This site on the IraD/Gp25-like domain-containing protein asks a binder to handle two kinds of chemistry at once. Its mostly helical surface has a stretch of glycine, serine and alanine that offers little side chain to grip, while larger hydrophobic groups are mixed with arginines and glutamates that need either water or a polar partner.

Target sequence: MIGMDRRTGQPLSGLAHLKQSIEDILSTPLGSRRMRPEYGSRLRRMVDLPLTEGWKSAVQAEVAYALGRWEPRIRLQSVKVVAVLGGSVTLLLRGIYQNNDVQLEVQP

Starting design, a 94-residue minibinder: PSKLEEFKEIFKKLVEIIDSEDFDSEENLKLFIENMDKLVKLLKNNPDLKIEAGGKAYKIDEELLRKHMEYAMGGNISDDEVEDIKKYIKLLMQ

Modelled complex:
């Protein structure tokens, strides 16, 4: 399965294409896609809020919800916030992709 | 009120916020996160918190809370987990 890297225009293999799609979903504010206003996530609005343990749990739930809705190629098993720096969030995702266990680190 | 009743009260508020037509607003996301934080702190301070139904006791922990919130937002839950989650939500909403 081959997609295209948005930055370089080069073909992407299946896992790299999956990672790019995940980052696109999580970084796209709800309502920002005119033809599909429900596409995306609330993540960008949440990163400006206080960084509490409840914030981590809420972010992890939002990521699972958004990817469950918009990225069916992966069946998520866990989402962990592993770093927050200057409004940037690093997530560790584990799940099943094409019948294999995968682990992805994303920075949407 | 007991720690279980305190948990149920805050959980009901979270579900009300999720069900609001303006859940995506900054105000409601802030309220959601604030109430999630209250529940996480309650669970950390009460590690043996549980709810009883049908002769069984169900431990309430952060993983269960996260799964309930994902389901409440309309997320995908596997068929083998969905009946347990519906049962827990029913008990928490009483």
């Amino acid at each position: 399965m081959i997609g295209m890297d948005r930055r370089t225009g080069q073909p992407l293999s299946g896992l790299a294409h999956l990672k790019q799609s995940i980052e696109d979903i999580l970084s796209t504010p709800l309502g920002s896609r005119r033809m599909r206003p429900e596409y995306g996530s609330r993540l960008r609005r949440m990163v400006d809020l206080p960084l509490t343990e409840g914030w981590k749990s809420a972010v992890q739930a939002e990521v699972a919800y958004a990817l469950g809705r918009w990225e069916p190629r992966i069946r998520l098993q866990s989402v962990k916030v592993v770093a927050v720096l200057g409004g940037s969030v690093t997530l560790l995702l584990r799940g099943i992709y094409q019948n294999n266990d995968v682990q992805l680190e994303v920075q949407p | 009120p007991s720690k279980l009743e305190e948990f149920k009260e805050i959980f009901k508020k979270l579900v009300e916020i999720i069900d609001s037509e303006d859940f995506d607003s900054e105000e409601n996301l802030k309220l959601f996160i604030e109430n999630m934080d209250k529940l996480v702190k309650l669970l950390k301070n009460n590690p043996d918190l549980k709810i009883e139904a049908g002769g069984k006791a169900y431990k309430i922990d952060e993983e269960l809370l996260r799964k309930h919130m994902e389901y409440a937002m309309g997320g995908n839950i596997s068929d083998d987990e969905v009946e347990d989650i519906k049962k827990y939500i029913k008990l928490l909403m009483q």

Every structure and outcome here is a prediction, and none rests on a binding measurement. Each round mutates the baseline, meaning the best design so far, and is compared with it.

## Round 1: Lys30→Ser

Lys30→Ser, in binder helix 2, is predicted to bind far better and becomes the baseline. Both side chains only graze target Leu49. Elsewhere, binder Glu62 settles against target Ser57, and the backbone of binder Asp24 loses a hydrogen bond to target Arg45. Removing a positive charge near the target's arginines may help, but the contacts do not explain so large a gain.

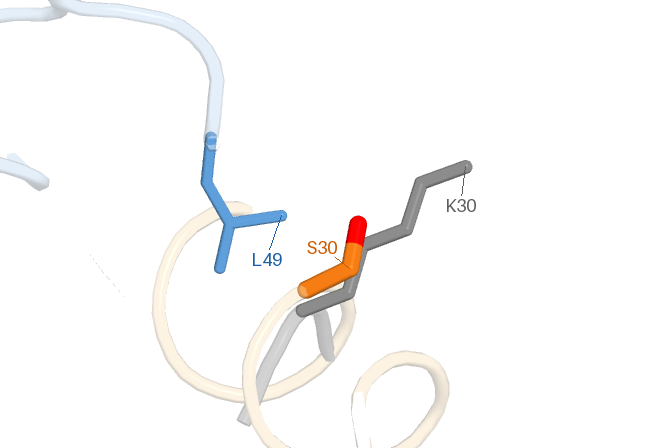
Lys30→Ser beside target Leu49, with the old side chain gray, the new one orange and the target blue. These views use one predicted model apiece and draw its polar contacts as dashes; the text follows the consensus of the predictions, so the two can differ.

## Round 2: Glu62→Arg

Glu62→Arg, in binder helix 3, is predicted to be severely damaging and is discarded. The glutamate rests against target Ser57 and hydrogen-bonds to it, whereas the mutant has no reliable bound arrangement. A long, cationic hydrogen-bond donor is probably a poor substitute for an acceptor here.

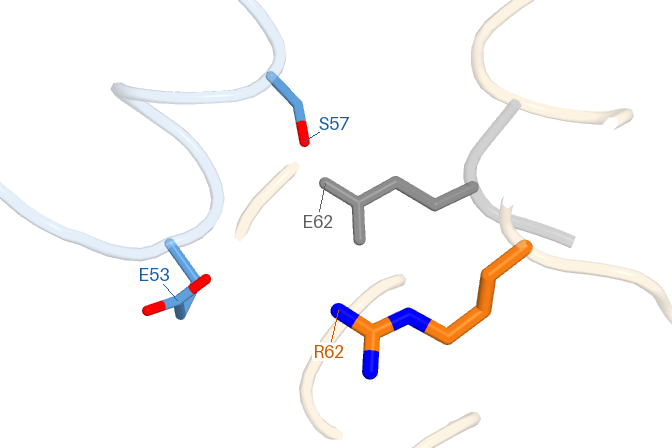
Binder Glu62→Arg with target Glu53 and Ser57.

## Round 3: Asp37→Phe + Met73→Glu

With Asp37→Phe + Met73→Glu, predicted binding is much weaker, so the baseline stands. Binder Asp37, in helix 2, hydrogen-bonds to the backbone of target Glu53 and Gly54, while Met73, in helix 3, lies against target Ala61 and Tyr65. The mutant cannot be placed with confidence. Phenylalanine cannot make those hydrogen bonds and glutamate brings charge to a largely nonpolar patch, so either could be responsible.

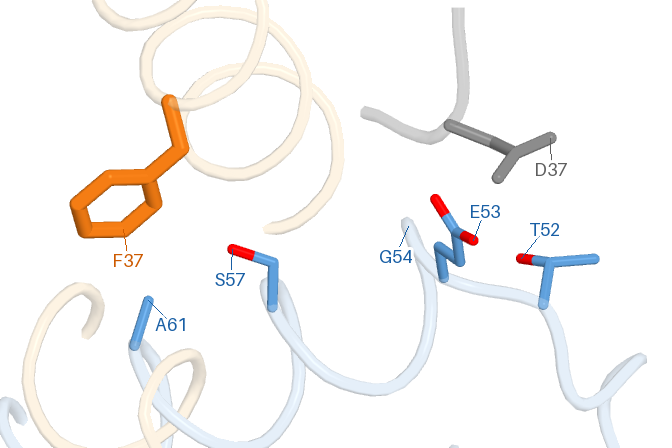
Asp37→Phe overlaid on the baseline pose, near target Thr52, Glu53 and Gly54.

## Round 4: Leu29→Ile

Leu29→Ile, in helix 2, is predicted to bind far worse and is dropped. Leucine leans on target Arg45, and isoleucine also reaches Arg42 and Met46. However, binder Asp37 loses its hydrogen bond to the target's Glu53 backbone, and binder Glu62 comes close to that residue's like charge. Branching nearer the backbone may shift the binder, adding local contact at the expense of fit elsewhere.

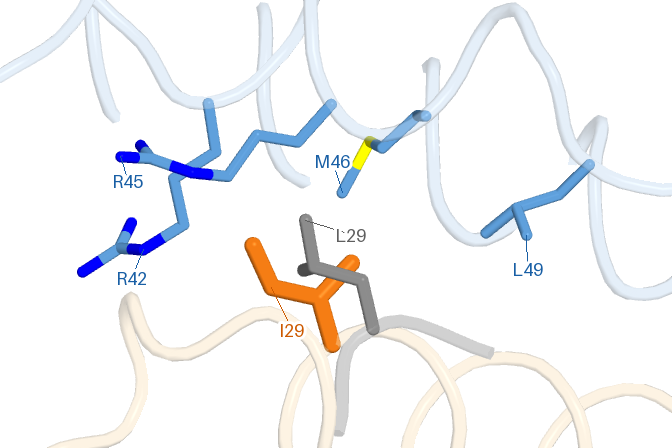
Leu29→Ile among target Arg42, Arg45, Met46 and Leu49.

## Round 5: Asp24→Glu + Asp37→Glu

Asp24→Glu + Asp37→Glu is predicted to be highly damaging, and neither mutation is kept. In the baseline, loop residue Asp24 forms a salt bridge with target Arg45, and Asp37 holds the target backbone at Glu53 and Gly54. Lengthening both leaves no dependable model of the complex. Since charge is preserved, reach probably matters at one or both positions.

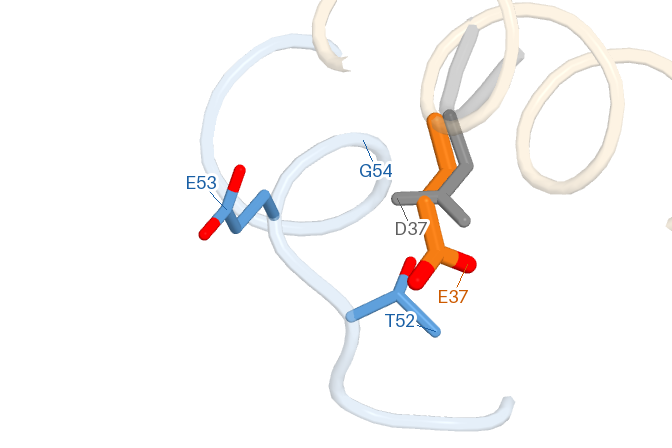
Asp37→Glu overlaid on the baseline pose, with target Thr52, Glu53 and Gly54.

## Round 6: His68→Gln

His68→Gln, in helix 3, is predicted to be advantageous and joins Ser30 in the baseline. Neither side chain makes lasting contact with the target, and the only interface change is that binder Glu62 stops packing against target Ser57. The contacts leave this gain unexplained.

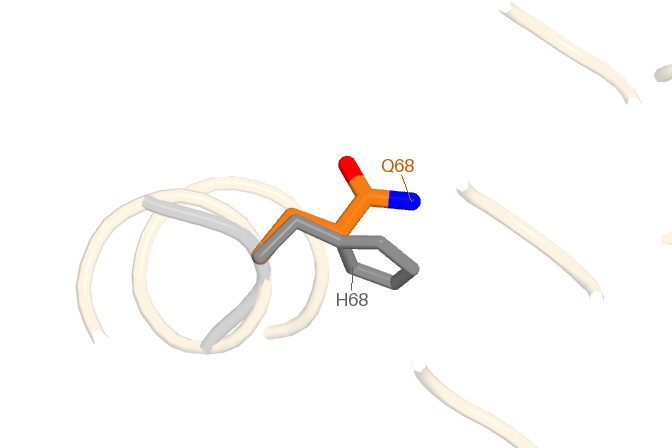
His68→Gln, with no target residue near enough to draw.

## Round 7: Leu29→Gln

Predicted binding is far weaker with Leu29→Gln, so leucine stays. Its packing against target Arg45 gives way to glancing contact with Arg42, Met46 and Leu49. An arginine's hydrocarbon stem can serve as a nonpolar surface, and the glutamine and isoleucine results together suggest that both leucine's hydrophobicity and its shape suit this one.

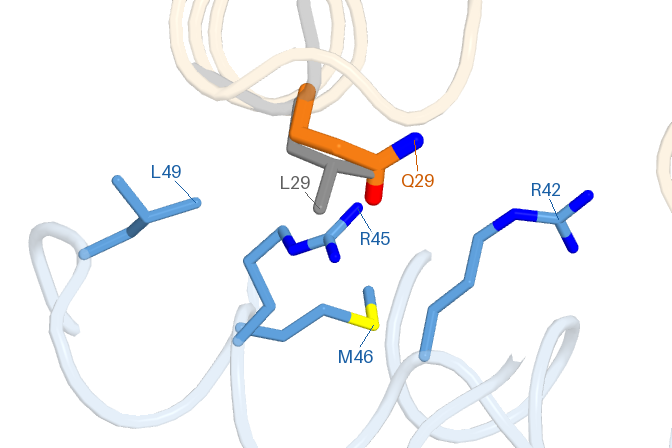
Leu29→Gln with target Arg42, Arg45, Met46 and Leu49.

## Round 8: Asp37→Glu

Asp37→Glu on its own is predicted to bind much worse and is rejected. In the current baseline, aspartate hydrogen-bonds to target Thr52 and the Gly54 backbone; with glutamate, no convincing complex emerges. One extra methylene is enough, probably because it carries the carboxylate past its closely spaced partners.

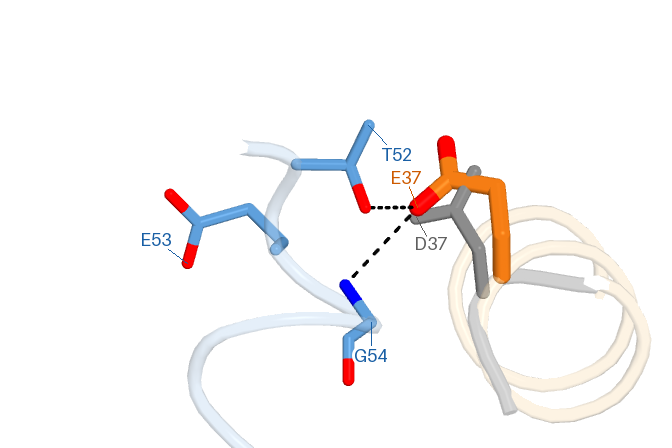
Asp37→Glu beside target Thr52, Glu53 and Gly54.

## Round 9: Glu70→Asp

Glu70→Asp, in helix 3, is predicted to be strongly damaging and is set aside. Glutamate spans target Ala64 and Tyr65, but the shorter aspartate reaches only Ala64. Binder Met36 also loses target Ala58, and binder Glu62 approaches the negative charge of target Glu53. Charge alone appears insufficient at position 70.

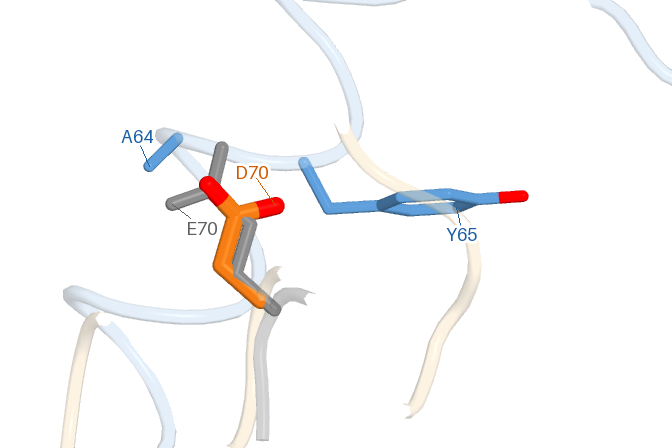
Glu70→Asp with target Ala64 and Tyr65.

## Round 10: Leu29→Tyr + Ile33→Leu

The pair Leu29→Tyr + Ile33→Leu is predicted to bind far worse, leaving the baseline unchanged. Binder Ile33, in helix 2, sits against target Met46, Leu49 and Trp55, a turn along from where Leu29 meets target Arg45. The mutant's placement is uncertain. A bulky ring or altered branching could disturb this packing, but the two effects cannot be separated.

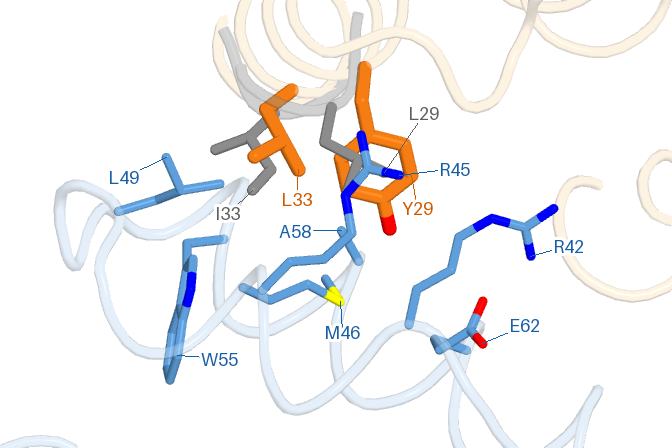
Leu29→Tyr + Ile33→Leu near target Arg42, Arg45, Met46, Leu49 and Trp55.

## Round 11: Met36→Ala + Arg66→Asn

Met36→Ala + Arg66→Asn makes predicted binding much weaker and is not carried forward. Met36, in binder helix 2, covers target Gly54, Ser57 and Ala58, whereas alanine touches only Gly54. Arg66, in binder helix 3, hydrogen-bonds to target Ser57, while asparagine finds no steady partner. New packing by binder Val40 and Met73 does not compensate. Both mutations withdraw contact from the target's small residues, and either may account for the loss.

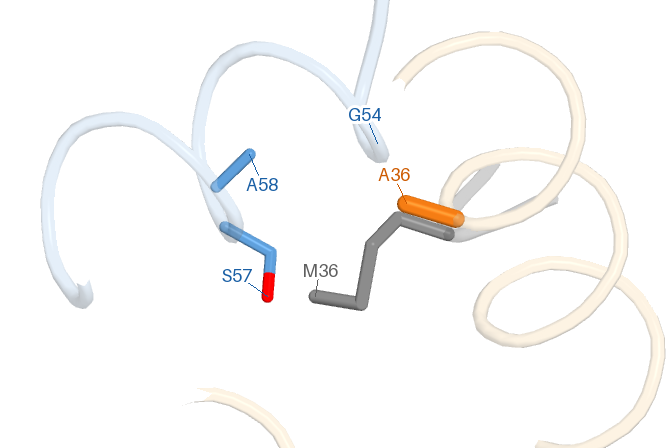
Met36→Ala facing target Gly54, Ser57 and Ala58.

## Round 12: Glu70→Ser

Glu70→Ser is predicted to bind worse, so glutamate remains. Serine gives up target Ala64 but still touches Tyr65 and hydrogen-bonds to its backbone, and binder Asp80 gains a salt bridge to target Arg75. These contacts may explain why serine costs less than aspartate, although binder Asp37 and Arg66 lose some packing.

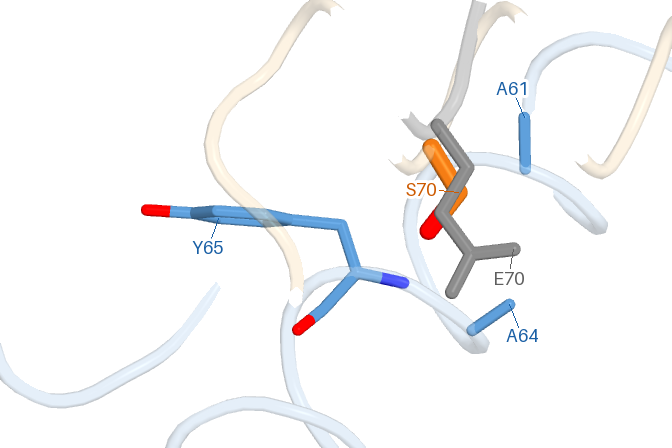
Glu70→Ser with target Ala61, Ala64 and Tyr65.

## Round 13: Lys44→Leu + Glu70→Met

Together, Lys44→Leu + Glu70→Met are predicted to be very damaging, and both are dropped. Leucine, in helix 2, loses lysine's salt bridge to target Glu53 and makes no lasting contact in its place. Methionine preserves the packing against target Ala64 and Tyr65. The missing salt bridge is a plausible cause, though losing the polar group at position 70 may also count.

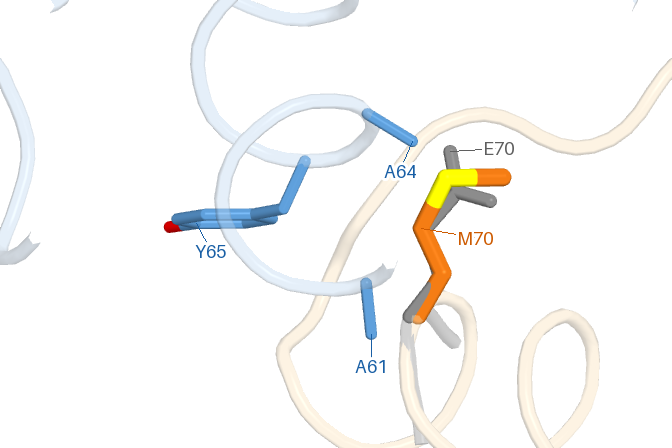
Glu70→Met beside target Ala61, Ala64 and Tyr65.

## Round 14: Phe23→Tyr

The loop mutation Phe23→Tyr is predicted to bind far worse and is not kept. Phenylalanine simply rests on target Arg42; tyrosine also reaches target Leu30 and Tyr65 and hydrogen-bonds to target Arg42 and Glu62. Meanwhile, binder Asp24 loses its salt bridge to Arg42, and binder Ile33 parts from target Leu49 and Trp55. The new hydrogen bonds seem to draw the binder away from more valuable interactions.

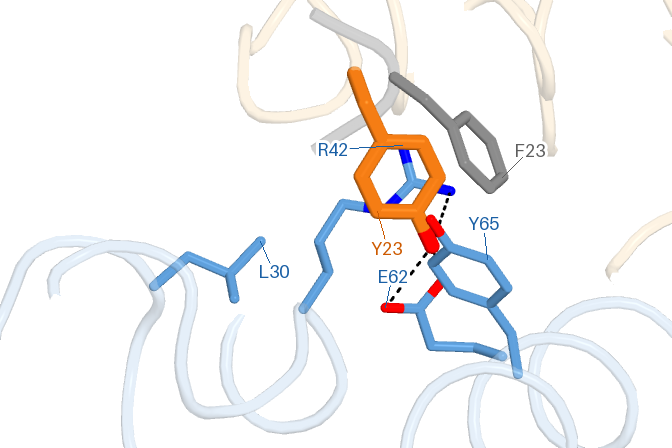
Phe23→Tyr with target Leu30, Arg42, Glu62 and Tyr65, the old binder overlaid on the new pose.

## Round 15: Ile33→Glu

Ile33→Glu is predicted to be severely damaging, and the baseline holds. Isoleucine contacts target Met46, Leu49 and Trp55, while the mutant has no trustworthy docked position. The likely reason is the cost of stripping water from a carboxylate to set it among hydrophobic side chains.

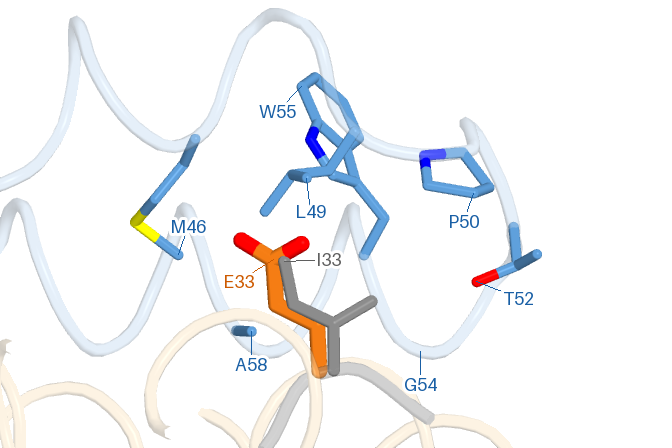
Ile33→Glu overlaid on the baseline pose, near target Met46, Leu49 and Trp55.

## Round 16: Asp37→Ser

With Asp37→Ser, predicted binding is much weaker, so aspartate stays. Serine retains the hydrogen bonds to target Thr52 and the Gly54 backbone but no longer packs against either residue. Added contacts from binder Leu29, Phe32 and Val40 do not make up for it. A small neutral hydroxyl probably matches neither the fit nor the hydrogen-bond strength of aspartate's carboxylate.

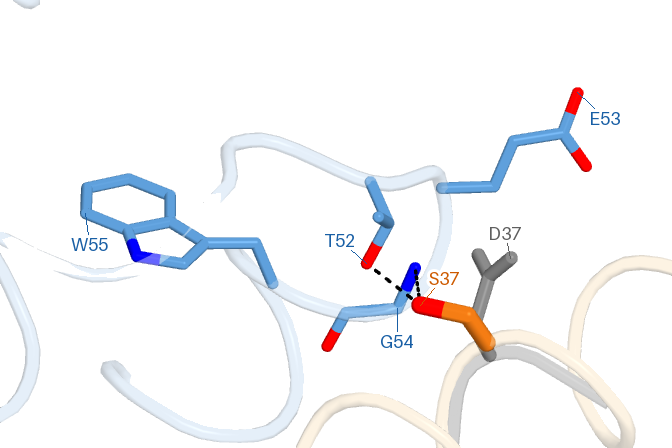
Asp37→Ser with target Thr52, Glu53, Gly54 and Trp55.

## Round 17: Ile33→Thr + Arg66→Lys

Ile33→Thr + Arg66→Lys is predicted to bind better, and both mutations enter the baseline. Threonine keeps contact with target Trp55 but releases Met46 and Leu49. Lysine lies against target Ser57 without arginine's hydrogen bond, and binder Val40 gains contact with target Gly54. Threonine is uncharged and branched like isoleucine, which may let it fit where glutamate does not. Still, the contacts do not clearly explain the gain, and neither mutation can be credited alone.

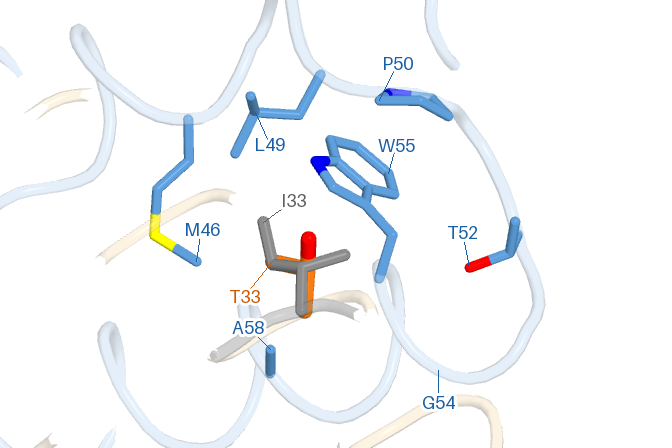
Ile33→Thr near target Met46, Leu49 and Trp55.

## Round 18: Asp37→Ser + Met73→Arg

Asp37→Ser + Met73→Arg is predicted to be highly damaging and is discarded. The baseline sets Asp37 against target Thr52 and Gly54, and Met73 against target Ala61 and Tyr65; the mutant cannot be reliably positioned. Arginine may suit that nonpolar patch poorly, but Asp37→Ser is already very costly alone in round 16, so arginine's share is unknown.

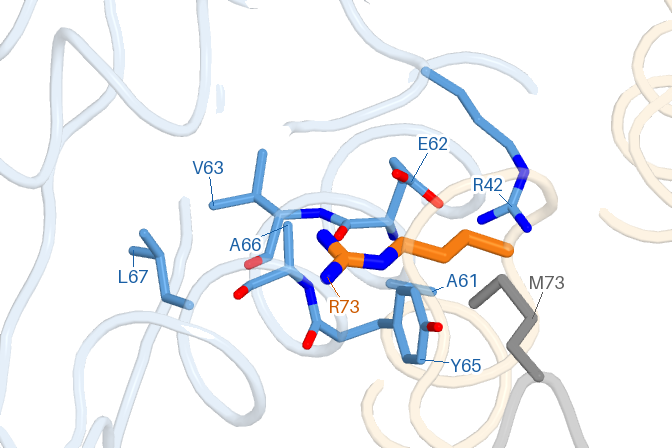
Met73→Arg overlaid on the baseline pose, near target Arg42, Ala61, Glu62 and Tyr65.

## The resulting design

The best design is the baseline from round 17, carrying Lys30→Ser + Ile33→Thr + Arg66→Lys + His68→Gln. It is predicted to bind far better than the start, and its interface is modelled with confidence.

Final sequence: PSKLEEFKEIFKKLVEIIDSEDFDSEENLSLFTENMDKLVKLLKNNPDLKIEAGGKAYKIDEELLKKQMEYAMGGNISDDEVEDIKKYIKLLMQ

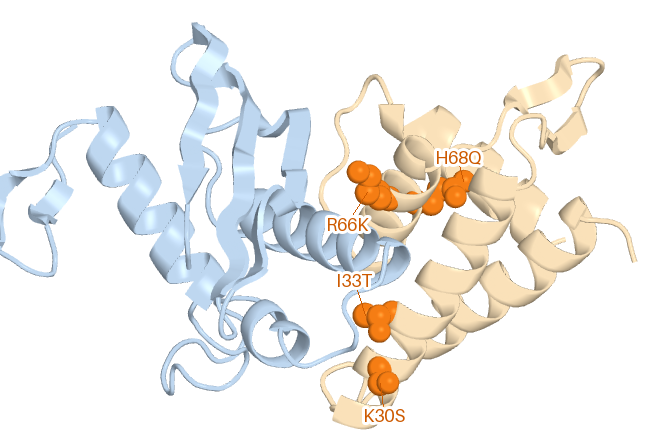
The whole final complex, with the target pale blue, the binder pale orange and the side chains that differ from the start as orange spheres.

## What the target wants

The predictions favor a close fit between binder helix 2 and the target stretch from Thr52 to Ala58. The clearest preference is for aspartate at binder position 37, where a short carboxylate meets the backbone at the start of a target helix; neither longer glutamate nor neutral serine substitutes. Nearby, the models favor a long nonpolar Met36 over the target's small residues and a positive Lys44 opposite target Glu53, though both are changed only in pairs.

At target Arg42 and Arg45, the favored binder residues are aromatic Phe23, acidic Asp24 and hydrophobic Leu29, with serine much preferred to lysine at position 30. Binder position 33 accepts uncharged, beta-branched isoleucine or threonine against target Trp55. On helix 3, the best model sets binder Glu62 and Lys66 against target Ser57, a full-length Glu70 across target Ala64 and Tyr65, and nonpolar Met73 on target Ala61 and Tyr65. Glutamine is favored over histidine at binder position 68 despite making no steady contact.

The predictions argue against placing charge on the hydrophobic patches, reversing the charge of binder Glu62, or assuming that a conservative swap is harmless. Extra contacts are an unreliable guide as well: binder Ile29 and Tyr23 each touch more of the target, yet both lose interactions elsewhere and are predicted to bind far worse.